The starting design is a nanobody that rests its framework and CDR3 against a helix and a neighboring strand of its target, a MoaD/ThiS family protein from Caldinitratiruptor microaerophilus.

Target sequence: MVIRLHGDLARAAGEHTARLSLESPLTVREVVTVLRGLYPGLGVGLDGRAGRVVVLRNRLPCLLDDPVTDGDLLDLIPEEP

Starting design: QVQLQESGGGLVEAGGSLRLSCLGSGLISSILVMGWFRQAPGKEREFVASIRWSGGSTNYADSVKGRFTISRDNAKNTVYLQMSSLKPEDTAVYYCAGRDTGNTIVWGQGTQVTVSS

Numbering is sequential along each chain, without an antibody scheme. Binder V33, F37, I105 and W107 cover a hydrophobic patch of target L20, V34 and L38. CDR3 pairs backbone to backbone with the strand at target R19, while binder E44 forms a salt bridge with target R29. All structures and outcomes here are computed, and none is confirmed by experiment.

## Mutant 1

Binder N103 hydrogen bonds to target E15 and Y39 and pairs with the backbone of target R19. What does N103G do?

Prediction: It outperforms the start in silico and is carried forward. Glycine gives up the side-chain bonds but keeps the backbone pairing, which may form more comfortably without a side chain.

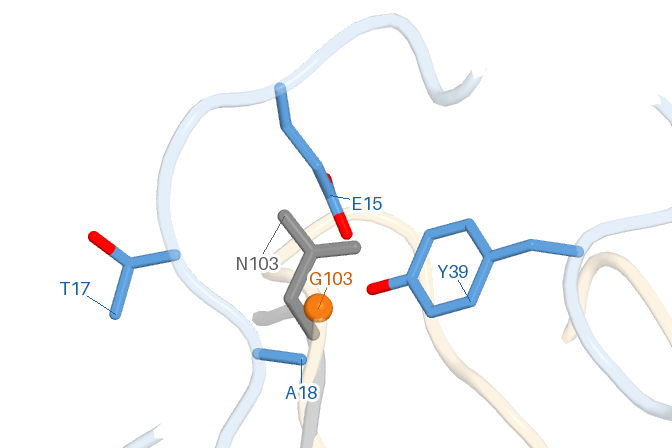
N103G beside target E15, T17, A18 and Y39, with the old side chain gray, the new residue orange and target residues blue. Here and below, any dashes link polar atoms that lie close in one sampled model; the text follows the consensus of the predictions, so the two can differ.

## Mutant 2

Binder S50 grazes target G37, binder R99 contacts target L38 and Y39, and binder G103 and I105 pair with target R19, I105 also covering the hydrophobic patch. How does S50D/R99E/G103P/I105V fare?

Prediction: It greatly underperforms the best design so far in silico, and no reliable pose emerges. Charge reversal or proline's missing backbone NH could be responsible, but the four changes cannot be separated.

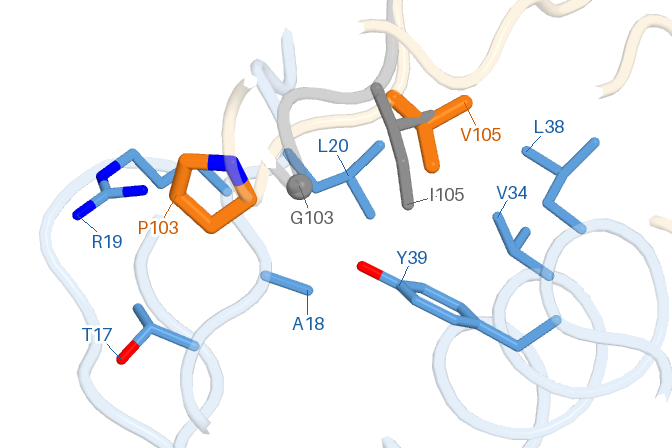
I105V and G103P overlaid on the earlier pose, near target R19, L20, V34 and L38.

## Mutant 3

Binder S30, in CDR1, makes no lasting contact with the target. What follows from S30T?

Prediction: The change is computed to be neutral and is not kept. Threonine also stays off the target, so its extra methyl group probably has nothing to engage.

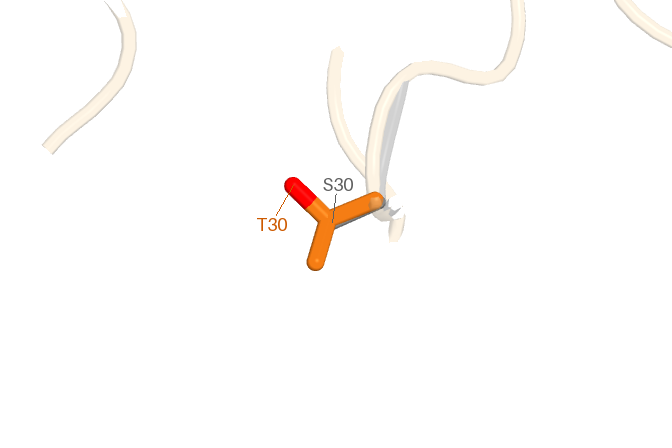
S30T, with no target residue near enough to draw.

## Mutant 4

Binder G103 meets target R19 through its backbone. What is the effect of G103K?

Prediction: It is predicted to diminish binding, so glycine stays. Lysine preserves the pairing and leans on target E15 and T17. Its charge complements the glutamate, yet fitting a side chain here seems to cost more than it returns.

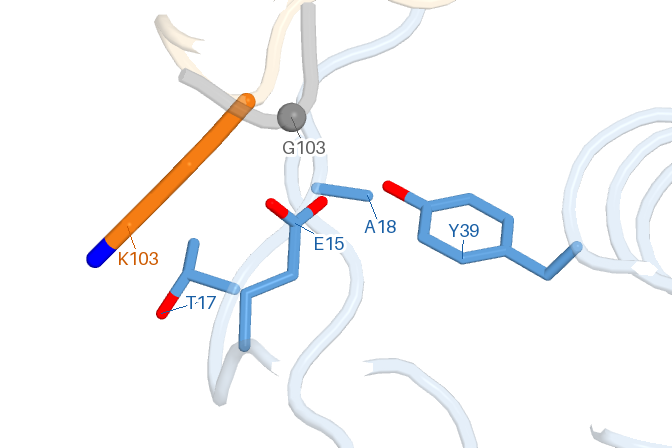
G103K beside target E15, T17, A18 and Y39.

## Mutant 5

Binder M34, in CDR1, only brushes target L38. How does M34I compare?

Prediction: It is about level with the best design so far in silico and is set aside. Isoleucine's contact is equally faint, suggesting that neither hydrophobic side chain adds much to the interface.

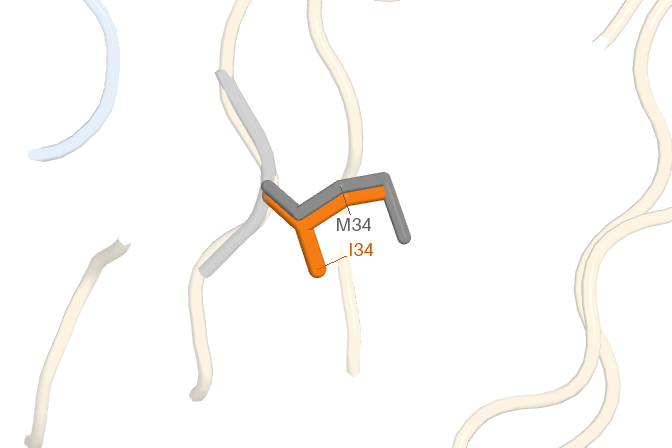
M34I, with no target residue within drawing range.

## Mutant 6

Binder R99, in CDR3, hydrogen bonds to the backbone of target L38 and lies against target L38 and Y39. What happens with R99Y?

Prediction: The change is computed to be highly unfavorable, leaving the nanobody's placement uncertain. A rigid ring probably cannot reproduce the way arginine reaches along the surface to donate a hydrogen bond to a backbone carbonyl.

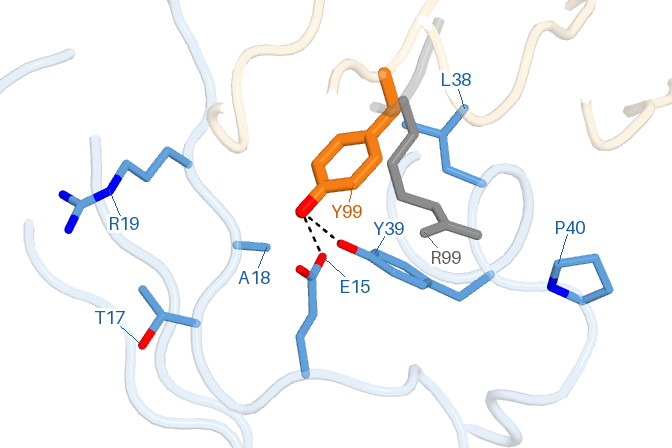
R99Y among target E15, R19, L38, Y39 and P40.

## Mutant 7

Binder V33 and R99 rest on target L38, which binder G35 grazes, while binder G102 skims target E15, T17 and R19. What does V33F/G35S/R99Y/G102I do?

Prediction: It is predicted to diminish binding sharply, with no dependable pose. R99Y does this alone and could suffice here, so the other three changes cannot be judged.

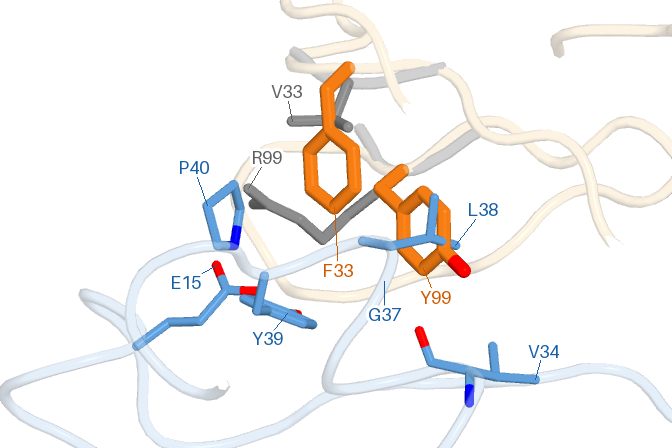
R99Y and V33F overlaid on the earlier pose, near target V34, G37, L38 and Y39.

## Mutant 8

Binder I28 and L32 in CDR1 and S54 in CDR2 lack steady target contacts, and binder T101 in CDR3 grazes target E15. How does I28M/L32A/S54R/T101S fare?

Prediction: It outperforms the best design so far in silico, and all four changes join N103G. Binder S101 still only grazes target E15, and the others remain off the interface. Their contacts do not explain the gain, and no single change can be credited.

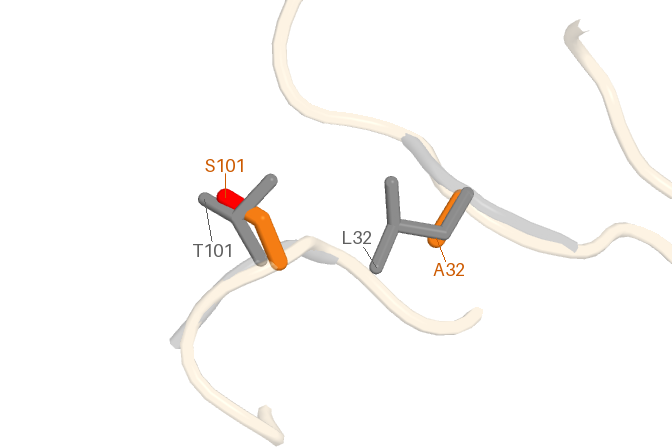
T101S and L32A, with no target residue near enough to draw.

## Mutant 9

Binder R99 still lies on target L38 and Y39, bonded to the leucine's backbone. What is the effect of R99Q?

Prediction: It underperforms by a wide margin in silico and yields no trustworthy pose. Glutamine can donate hydrogen bonds but is shorter and uncharged, suggesting that arginine's reach, its charge or both matter.

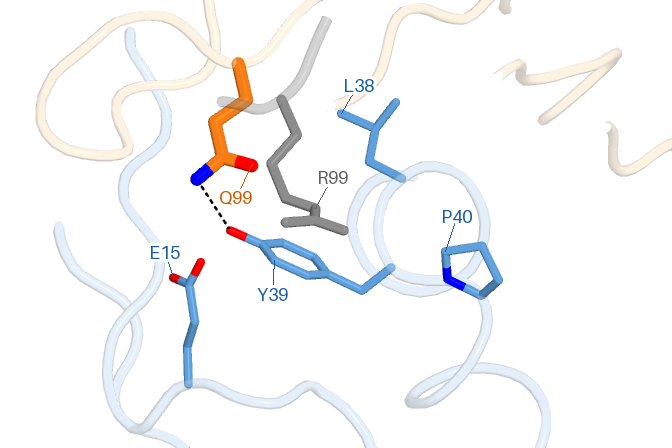
R99Q beside target E15, L38, Y39 and P40.

## Mutant 10

Binder G102, in CDR3, lightly touches target E15, T17 and R19. What follows from G102Y?

Prediction: Computed binding is essentially unchanged, and glycine is retained. Tyrosine touches the same residues just as lightly, while binder R45 loses its packing against target E30. The ring apparently finds room but no useful partner.

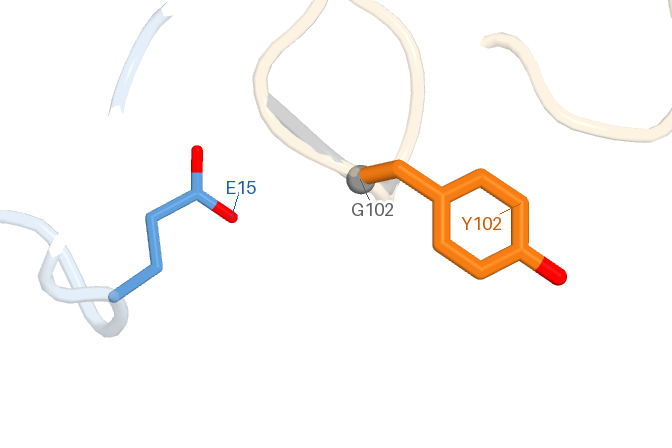
G102Y beside target E15.

## Mutant 11

Binder S57, in CDR2, has no consistent partner on the target. How does S57G compare?

Prediction: It makes no clear difference in silico and is not adopted. Glycine finds no partner either, so losing the hydroxyl probably costs the interface nothing.

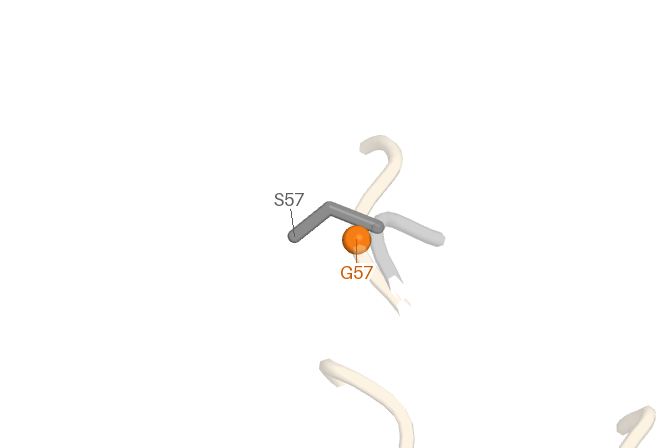
S57G, with no target residue within drawing range.

## Mutant 12

Binder M34, R52 and S101 graze target L38, P40 and E15, respectively, and the backbone of binder G103 now bonds to target E15 as well as R19. What does M34V/R52Y/S101N/G103S do?

Prediction: The combination is computed to be unfavorable and is dropped. Binder V34 still grazes target L38, binder Y52 settles against target P40, and binder N101 loses steady contact. Binder S103 keeps the strand pairing and both bonds to and presses on target E15. The loss fits a preference for glycine at 103, though that change is not isolated.

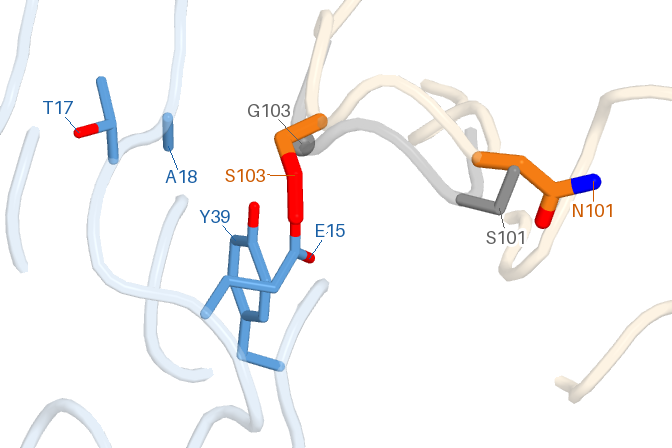
G103S and S101N near target E15, T17, A18 and Y39.

## Mutant 13

Binder G35, in CDR1, sits just within reach of target L38. What happens with G35E?

Prediction: Binding is predicted to diminish greatly, and the complex has no reliable arrangement. Glutamate probably forces bulk and an unpaired charge into a tight space beside the hydrophobic patch.

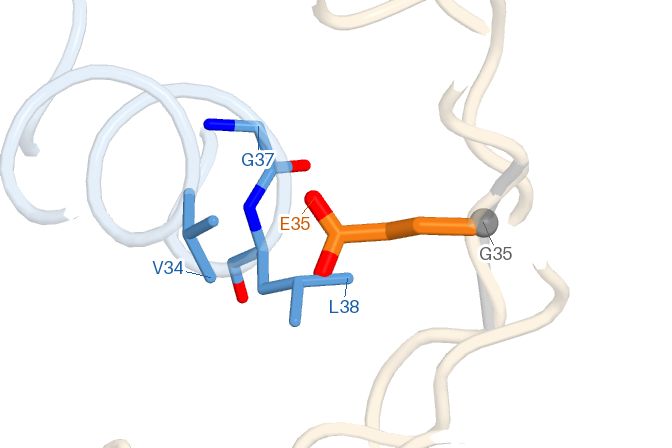
G35E overlaid on the earlier pose, near target V34, G37 and L38.

## Mutant 14

Binder G35 brushes target L38, binder S50 and R99 bond to the backbones of target G37 and L38, respectively, and binder I105 covers the hydrophobic patch. How does G35I/S50T/R99F/I105F fare?

Prediction: It severely underperforms in silico, with no credible pose. Crowding over the patch and loss of arginine's hydrogen bond are both plausible causes that this mutant cannot distinguish.

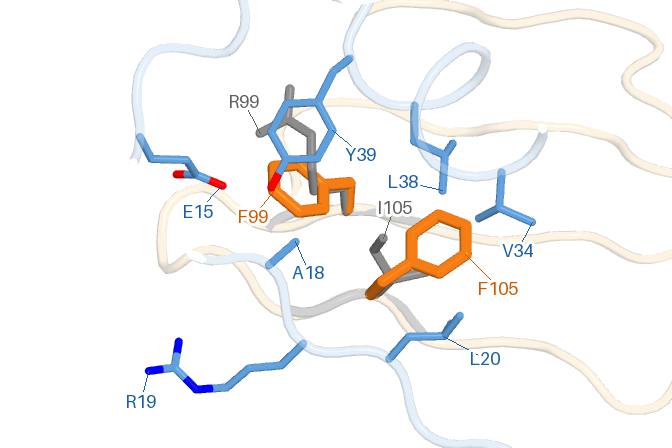
I105F and R99F overlaid on the earlier pose, near target L20, V34, L38 and Y39.

## Mutant 15

Binder I105, in CDR3, pairs with the backbone of target R19 and nestles among target L20, V34 and L38. What is the effect of I105W?

Prediction: It is computed to be strongly unfavorable, and the nanobody cannot be placed with confidence. Tryptophan is hydrophobic too, but is likely too large for the space between strand and helix.

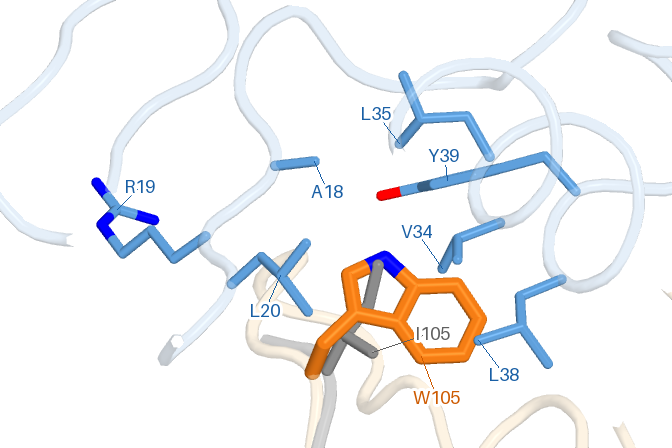
I105W overlaid on the earlier pose, among target L20, V34, L35 and L38.

## Mutant 16

Binder V33 and R99 lie against target L38, binder R52 grazes target P40, and binder G102 skims target E15, T17 and R19. What follows from V33F/R52Y/R99I/G102D?

Prediction: It is predicted to diminish binding steeply and gives no settled pose. This matches every other mutant lacking R99, though an aspartate near target E15 or the added rings could contribute.

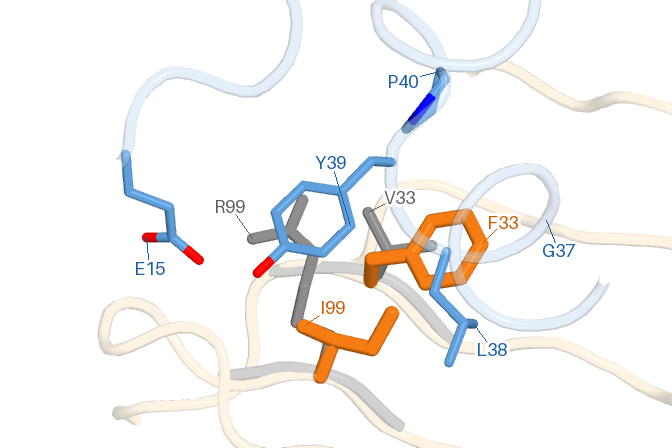
R99I and V33F overlaid on the earlier pose, near target G37, L38, Y39 and P40.

## Mutant 17

Binder G103 hydrogen bonds through its backbone to target E15 and R19. What does G103Y do?

Prediction: It greatly underperforms the best design so far in silico. Tyrosine keeps the strand pairing and lies against target E15 and T17, but the hydrogen bond to E15 is gone. As with lysine, the added contact may reflect crowding.

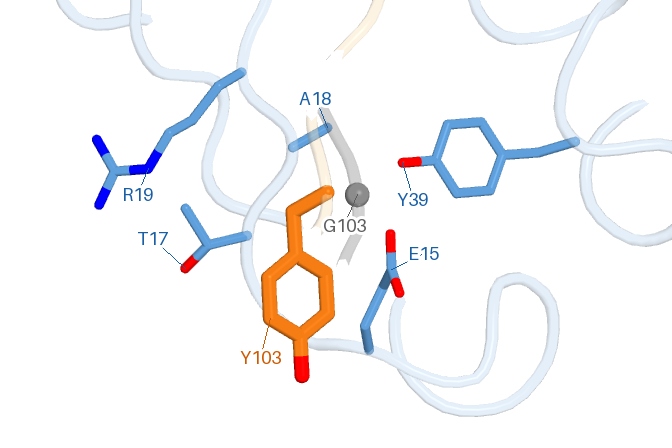
G103Y beside target E15, T17, R19 and Y39.

## What this target wants

The best design overall carries I28M/L32A/S54R/T101S/N103G. It far outperforms the start in silico, and its interface is predicted with moderate confidence.

Final design: QVQLQESGGGLVEAGGSLRLSCLGSGLMSSIAVMGWFRQAPGKEREFVASIRWRGGSTNYADSVKGRFTISRDNAKNTVYLQMSSLKPEDTAVYYCAGRDSGGTIVWGQGTQVTVSS

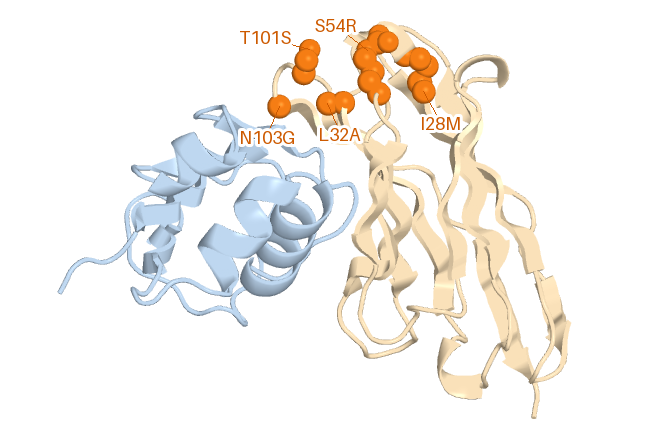
The final complex, with the target pale blue, the binder pale orange and side chains that differ from the start as orange spheres.

The predictions favor a binder that covers target L20, V34 and L38 with well-fitted hydrophobic side chains, here V33, F37, I105 and W107. Around them, binder E44, R45 and S50 make polar contacts with the target helix, though none is tested alone.

In CDR3, the predictions favor arginine at 99 to reach the backbone of target L38, glycine at 103 to lie along the strand at target R19, and a medium aliphatic side chain such as isoleucine at 105. They argue against replacing binder R99, adding bulk at 103, placing tryptophan at 105 or putting glutamate at 35. Single changes at binder 30, 34, 57 and 102 are computed to matter little. On this surface, a close fit appears to count for more than extra contacts.